The binder covers a surface of the target that is built mostly from helices, with nonpolar side chains bordered by charged ones. The target is an EF-hand domain-containing protein from Neocallimastigaceae, possibly just one domain of it, and the binder is a 77-residue, three-helix miniprotein. All structures and outcomes here are computed predictions, and none comes from an experiment.

Target sequence: MTEVLSDAQIKRFQEVFKFYDKSNKNEITSNVYCDAVRTLGYVPNISELEEIKSKHKDKLNMDDFIVIMGRKINNNNSEEEIKEALSIFEDGNGNLNEKEFVHCMNSFGKLLKPNDVDEFLKEFERKNKKIPINDFKEKLIVQK

Starting binder: SDDDDDDDDDDEEVRRAARALRRRIREMVLLLHRTRKLEAAGDDDAARELREWGMDSLRFFMENPGADFGDWIRARR

Computed backbone of the complex, before any changes:
């Protein structure tokens, strides 16, 4: 069974499409598609570009953009993406490298209050004074 | 009538704030990862655009609790 797109995902795709549809003609080219996909945090692939050029005559409308993105999302597991993203913060013993995580989050664009990361880390049960990386990953995977 | 029912609202507000913080940290983790993937692929212009767009989005939602994604896109114009 393919994963069904959530309303929030569909809305995000629509807004990015509208941003790149500068002429407001409900169409984007494959070149513009590349920009849109990268803005959403994905990498365009050759089969998608060939589909847009041949099947859609290089004029991709919003509905078809969402279909292609839905297919693309089904090929990318967001749970796997979170696991990959957090692997760089593992300390080699199966625990979160808290110092590195705190440093990275507080240095990246300064988008948090000084205590926000520390407050978040208080949510976790510690084993041998450390947060198991798998518990940390699971907390961030849950999207409710 | 009593306009003030803060105790129950305060507990729910704390839980809501904790969920919002987790969501913001999750989005920051994803933004960092996706930016690094584009850089590793040699797509430095796309990585820069993603970082700028993502950081502006995160700042907007920090400053505008309750706003939705459409509000963010409209504000960018």
């Amino acid at each position: 069974m393919t994963e069904v797109l959530s309303d929030a995902q569909i809305k995000r795709f629509q807004e990015v499409f509208k941003f790149y549809d500068k002429s407001n003609k409900n169409e984007i080219t494959s070149n513009v598609y590349c920009d849109a996909v990268r803005t959403l945090g994905y990498v365009p692939n050759i089969s998608e570009l060939e589909e847009i050029k041949s099947k859609h005559k290089d004029k991709l409308n919003m509905d078809d953009f969402i279909v292609i993105m839905g297919r693309k999302i089904n090929n990318n597991n967001s749970e796997e993406e979170i696991k990959e993203a957090l692997s760089i913060f593992e300390d080699g013993n199966g625990n979160l490298n808290e110092k590195e995580f705190v440093h990275c989050m507080n240095s990246f664009g300064k988008l948090l209050k000084p205590n926000d990361v520390d407050e978040f880390l208080k949510e976790f049960e510690r084993k041998n004074k450390k947060i198991p990386i798998n518990d940390f990953k699971e907390k961030l995977i849950v999207q409710k | 009538s009593d306009d003030d029912d803060d105790d129950d609202d305060d507990d729910e507000e704390v839980r809501r704030a904790a969920r919002a913080l987790r969501r913001r940290i999750r989005e920051m983790v994803l933004l960092l990862h996706r930016t690094r993937k584009l850089e590793a692929a040699g797509d430095d212009d796309a990585a820069r655009e993603l970082r700028e767009w993502g950081m502006d989005s995160l700042r907007f939602f920090m400053e505008n609790p309750g706003a939705d994604f459409g509000d963010w896109i409209r504000a960018r114009r």

Each mutant is made from the running best and compared with it. Mutations are always in the binder, and the target's residues are marked as such.

## Mutant 1

What do R34V, D43A, E49M and R59H do? R34 forms a salt bridge with target E81 and R59 rests on target L111, while D43 and E49 have no steady contact.

Result: Predicted binding is greatly reduced, and no reliable pose emerges. Losing the salt bridge may contribute, but the four mutations cannot be separated.

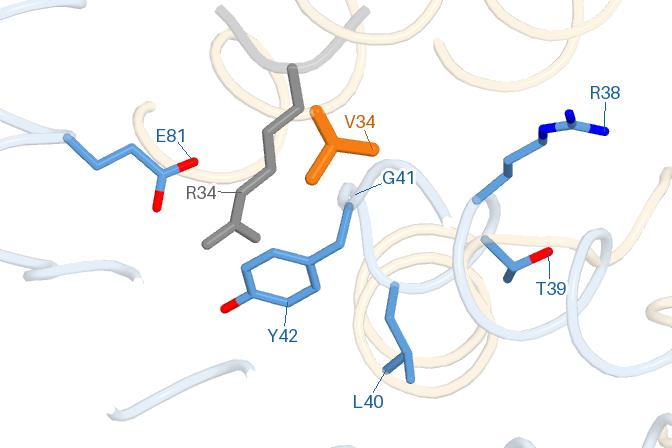
R34V near target Y42 and E81, with the mutant laid onto the earlier pose, the old side chain gray, the new one orange and target residues blue. The close-ups each come from a single predicted structure, whose polar contacts are dashed; only those that persist from model to model count as bonds in the text.

## Mutant 2

How do S57R and M62K fare? S57 has no stable partner, and M62 only grazes target L111.

Result: Predicted binding is essentially unchanged, so neither is kept. R57 and K62 hydrogen-bond to the backbone of target T39 and K110 respectively, and binder R74 pairs with target E15. Such bonds may barely repay the cost of displacing water.

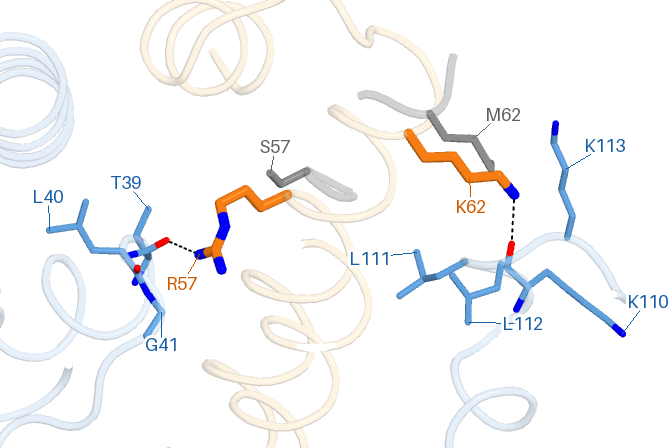
M62K and S57R with target T39, K110 and L111.

## Mutant 3

What follows from E27Y, R34Y, R59Q and R76L? E27 and R34 form salt bridges with target R12 and E81, while R59 and R76 lie against target L111 and F19.

Result: The mutant ranks lower. Y34 hydrogen-bonds to target E81 and Q59 keeps its contact, but Y27 only brushes target G41 and L76 has no steady partner. Giving up two charge pairs is a plausible cost.

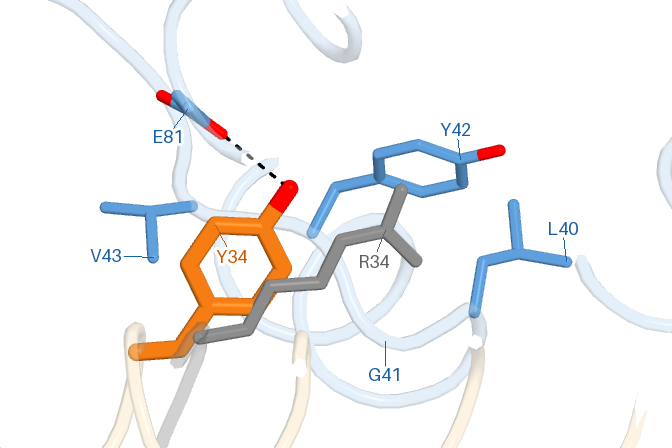
R34Y with target V43 and E81.

## Mutant 4

Do L50A and R59K matter? L50 lightly touches target G41, and R59 leans on target L111.

Result: The mutant ranks about level and is not kept. A50 has no steady contact and K59 only skims target L111, suggesting that neither original side chain contributes much here.

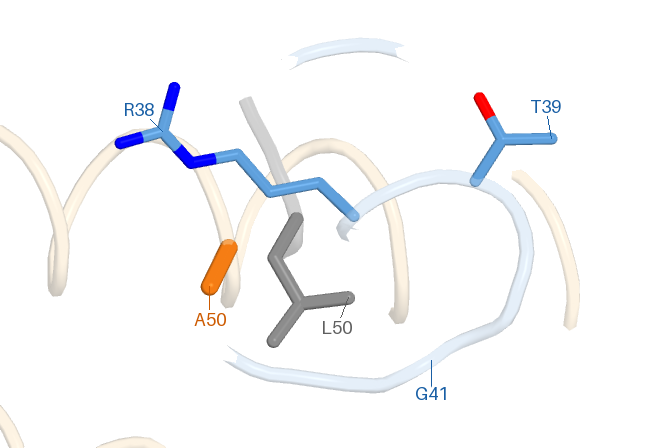
L50A near target R38 and G41.

## Mutant 5

What happens with E27D, L30V, L31K and R34N in the first helix? E27 and R34 pair with target R12 and E81, L30 lies on target E81 and I82, and L31 on target F108.

Result: The mutant is far inferior by the score, with no dependable pose. Shorter side chains may fall short of their partners, and lysine probably suits an aromatic neighbor less than leucine does.

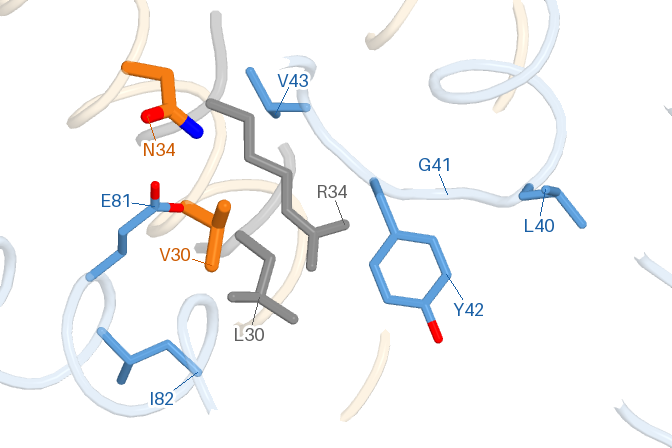
R34N and L30V near target E81 and I82.

## Mutant 6

What about R26I, L31M, H33V and R59F? R26 touches target I82, L140 and Q143 and hydrogen-bonds to the L140 backbone. L31 meets target F108, H33 target E81, E84 and A85, and R59 target L111.

Result: Predicted binding is sharply reduced, and the binder cannot be placed with confidence. Isoleucine cannot supply the hydrogen bond of R26, which is one possible cause among several.

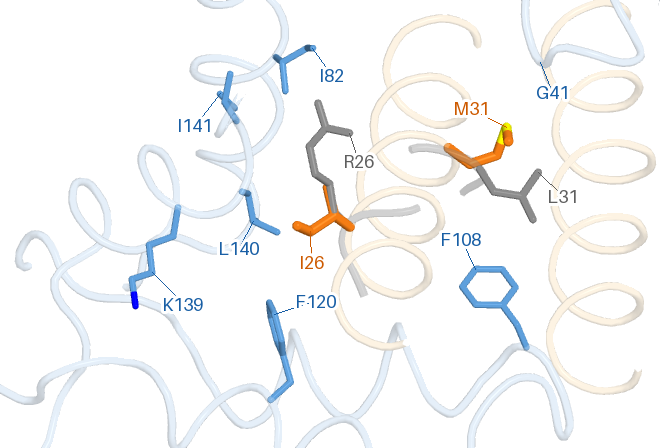
R26I and L31M near target I82, F108 and L140.

## Mutant 7

What if S57R and M62K come with D68S and I73L? S57 and D68 lack steady contacts, while M62 and I73 just reach target L111 and E15 respectively.

Result: Predicted binding is improved, and all four enter the running best. R57 and K62 repeat their backbone bonds, S68 grazes target E15, and L73 settles against target E15, V16 and F19. Since the first pair alone made no difference, the gain probably involves leucine's fuller packing, the removal of a negative charge near target E15, or both.

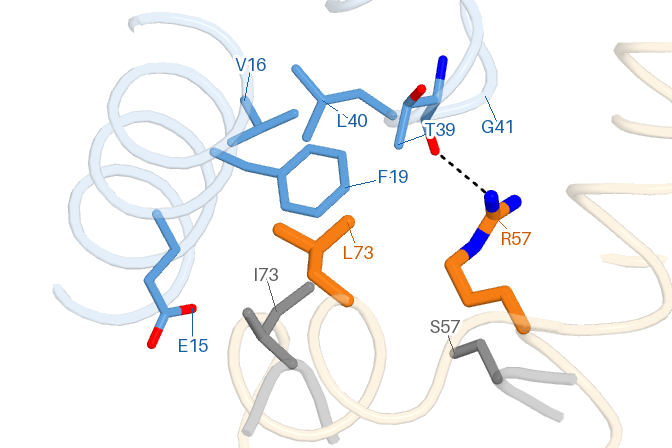
I73L and S57R with target E15, V16, F19 and T39.

## Mutant 8

How do L50I and L73K compare? L50 now rests on target R38 and G41, and L73 on target E15, V16 and F19.

Result: This mutant is inferior by the score. I50 retains only target R38, K73 has no steady contact, and binder G70 loses its backbone bond to target E15. Despite a new salt bridge from binder D43 to target R38, lysine seems a poor match for the largely nonpolar patch.

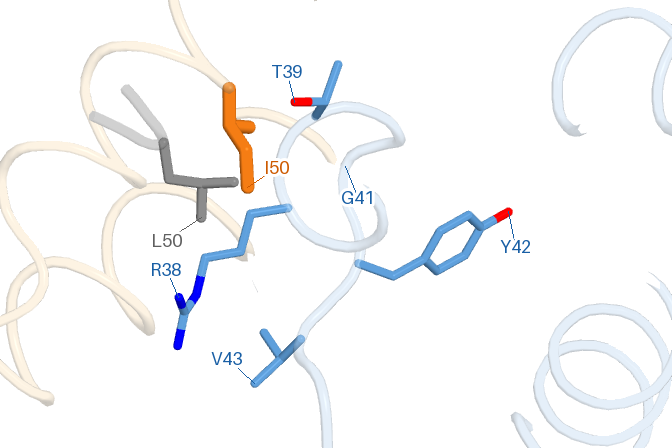
L50I with target R38 and G41.

## Mutant 9

What comes of R34Y, R57L, F69Y and R76Q? R34 engages target G41, Y42 and E81, and R57 bonds to the target T39 backbone. F69 covers target R12, V16 and L40, and R76 brushes target F19.

Result: The mutant ranks far lower, and the binder shifts. Y34 still bonds to target E81, but L57 moves to target I46 and Y69 to target V43 and P44, while Q76 has no stable partner. Losing the arginines' polar contacts may let the pose slide.

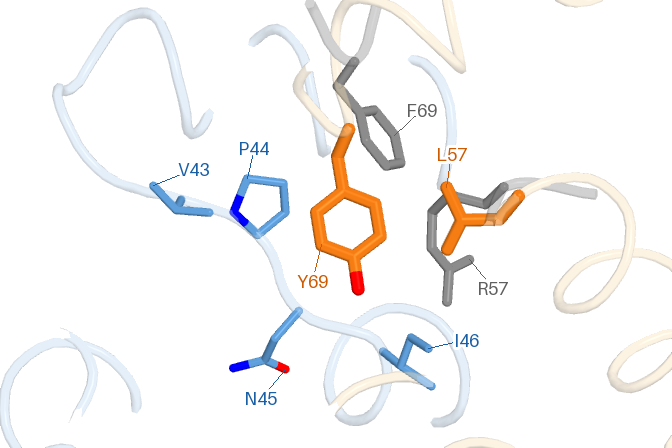
F69Y and R57L near target V43, P44 and I46, with the old binder laid onto the new pose.

## Mutant 10

What is the effect of H33P and L50Q? H33 sits against target E81, E84 and A85, and L50 against target R38 and G41.

Result: Predicted binding is much reduced. P33 keeps only target A85, and Q50 bonds to the target G41 backbone. Proline lacks the amide hydrogen a helix needs, making it the likelier culprit.

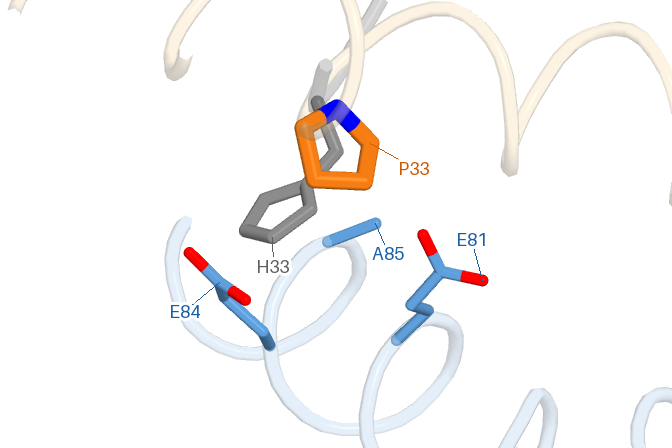
H33P with target E81, E84 and A85.

## Mutant 11

Where do R26W, M28F, K62L and F69K lead? R26 and K62 bond to the backbone of target L140 and K110. M28 nestles among target M105, F108, L111 and L112, and F69 covers target R12, V16 and L40.

Result: By the score, the mutant is far inferior. W26 and L62 still pack, but both backbone bonds vanish, F28 loses target L111, and K69 hardly reaches the target. Added nonpolar bulk apparently does not offset these losses.

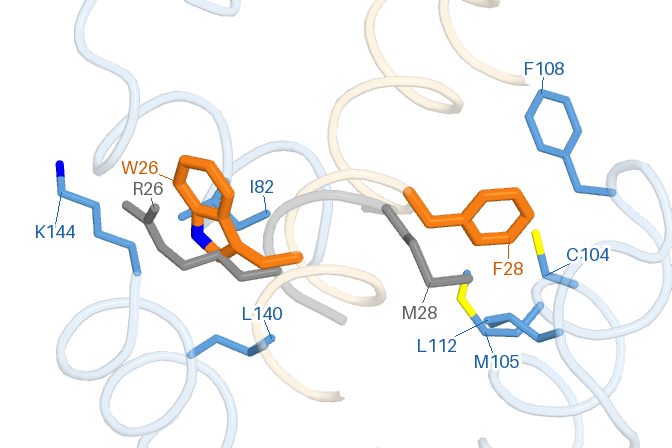
R26W and M28F with target I82, M105, F108 and L140.

## Mutant 12

How does the binder respond to M28K and L73A? M28 contacts target M105, F108, L111 and L112, and L73 target E15, V16 and F19.

Result: It ranks far lower. K28 bonds to the backbone of target M105 and F108 but loses L111, and A73 reaches only target F19. Placing a charge among nonpolar residues and thinning the packing at 73 could both be costly.

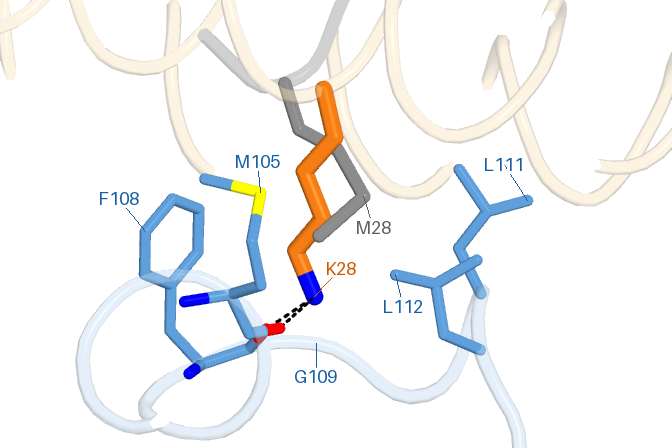
M28K with target M105, F108, L111 and L112.

## Mutant 13

What do R24M and F69N change? R24 touches target L112, and F69 target R12, V16 and L40.

Result: Predicted binding is about unchanged, and the running best stays. M24 keeps target L112, whereas N69 has no steady contact and R57 loses its backbone bond. The F69 ring may matter less than its contacts suggest, unless M24 compensates.

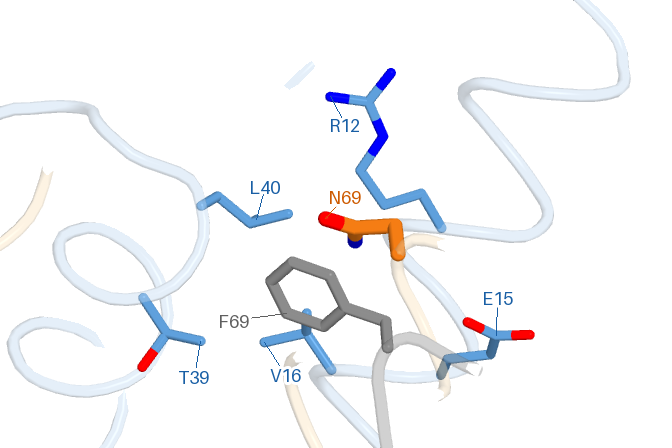
F69N near target R12, V16 and L40.

## Mutant 14

How do L32H and L58I fare? L32 lies against target F89 and F108, and L58 against target L111.

Result: The mutant is superior by the score and becomes the running best. H32 touches target C104 and F108, and I58 stays on target L111. Either may fit more snugly, but the contacts do not explain the gain.

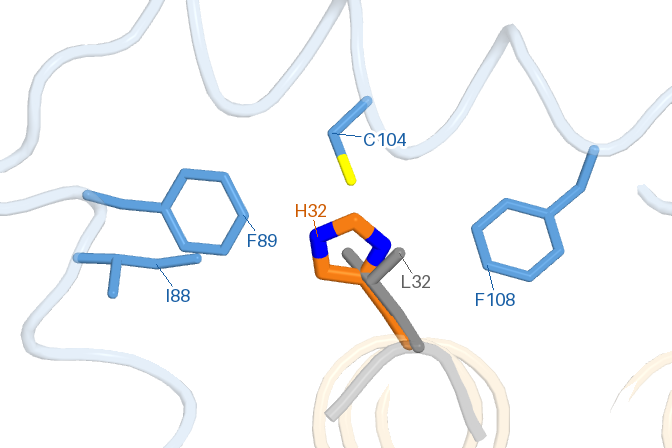
L32H with target F89, C104 and F108.

## Mutant 15

What happens with R26I, V29W, L31F and A46V? R26 meets target I82, L140 and Q143, and V29 target L86, F101 and M105. L31 touches target F108, and A46 grazes target R38.

Result: Predicted binding is heavily reduced, leaving no trustworthy pose. Tryptophan may be too large for the space valine fills, although R26I also appeared in mutant 6, which fared similarly.

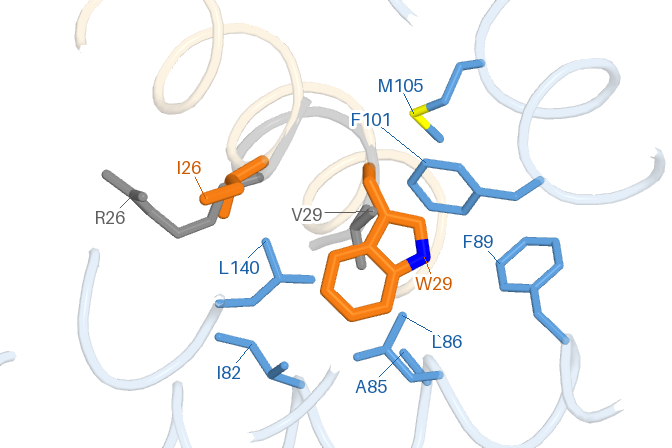
V29W and R26I near target I82, L86, F101 and M105.

## Mutant 16

What do L30A and F69A do? L30 rests on target E81 and I82, and F69 on target R12, V16 and L40.

Result: The mutant ranks much lower. A30 scarcely reaches target I82, and A69 makes only a backbone bond to target E15. Because mutant 13 tolerated losing the ring at 69, suspicion falls more on L30A.

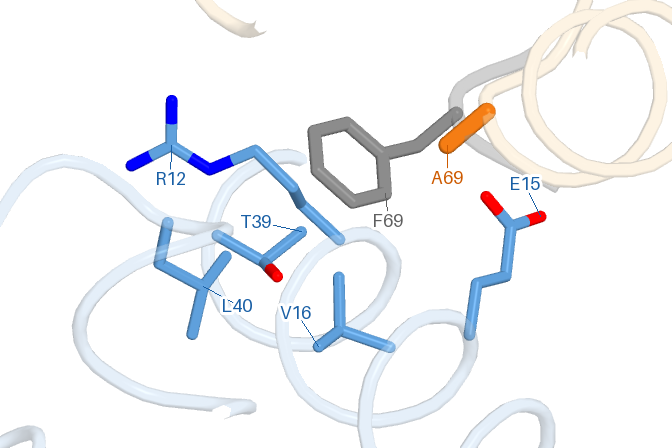
F69A with target R12, E15, V16 and L40.

## Mutant 17

What follows from R59L and W72F? R59 leans on target L111, and W72 on target T39.

Result: Predicted binding is improved, and both are kept. L59 lies against target K110 and L111. F72 has no steady contact, but binder W53 gains target F19, while H32 loses target F108. Leucine may suit the nonpolar parts of its neighbors, or the smaller ring at 72 may let W53 settle.

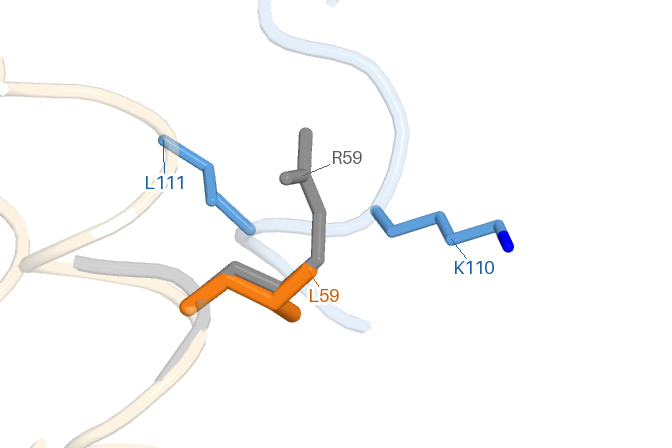
R59L with target K110 and L111.

## The overall best

Mutant 17 is the overall best, ranking far higher than the start with a confidently modelled interface. It carries L32H, S57R, L58I, R59L, M62K, D68S, W72F and I73L.

Final binder: SDDDDDDDDDDEEVRRAARALRRRIREMVLLHHRTRKLEAAGDDDAARELREWGMDRILFFKENPGASFGDFLRARR

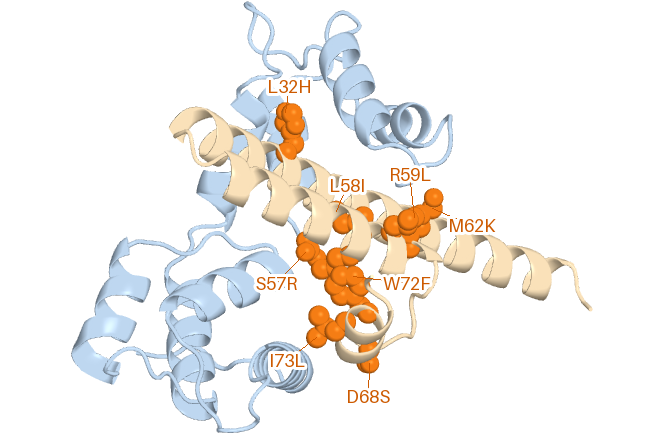
The final complex, with the target pale blue, the binder pale orange and side chains that differ from the start as orange spheres.

## What this target wants

The predictions favor a first helix that lays moderately sized nonpolar side chains (I25, M28, V29, L30 and L31) against target I82, L86, F101, M105, F108 and F120. Alongside these, they favor R26 reaching the target L140 backbone, R34 pairing with target E81, and H33 beside target A85. Histidine at 32 fits next to target C104.

On the other helices, they favor I58 and L59 around target L111, and L73 on target V16 and F19. The backbone bonds of R57 and K62 bring no clear gain alone, and position 69 appears to tolerate a smaller, polar residue.

Since every mutation came with others, these assignments remain inferences. The predictions weigh against lysine at 28, 31 or 73, proline within the first helix, large rings at 28 or 29, shortening L30 or L73, and replacing R26 or R34.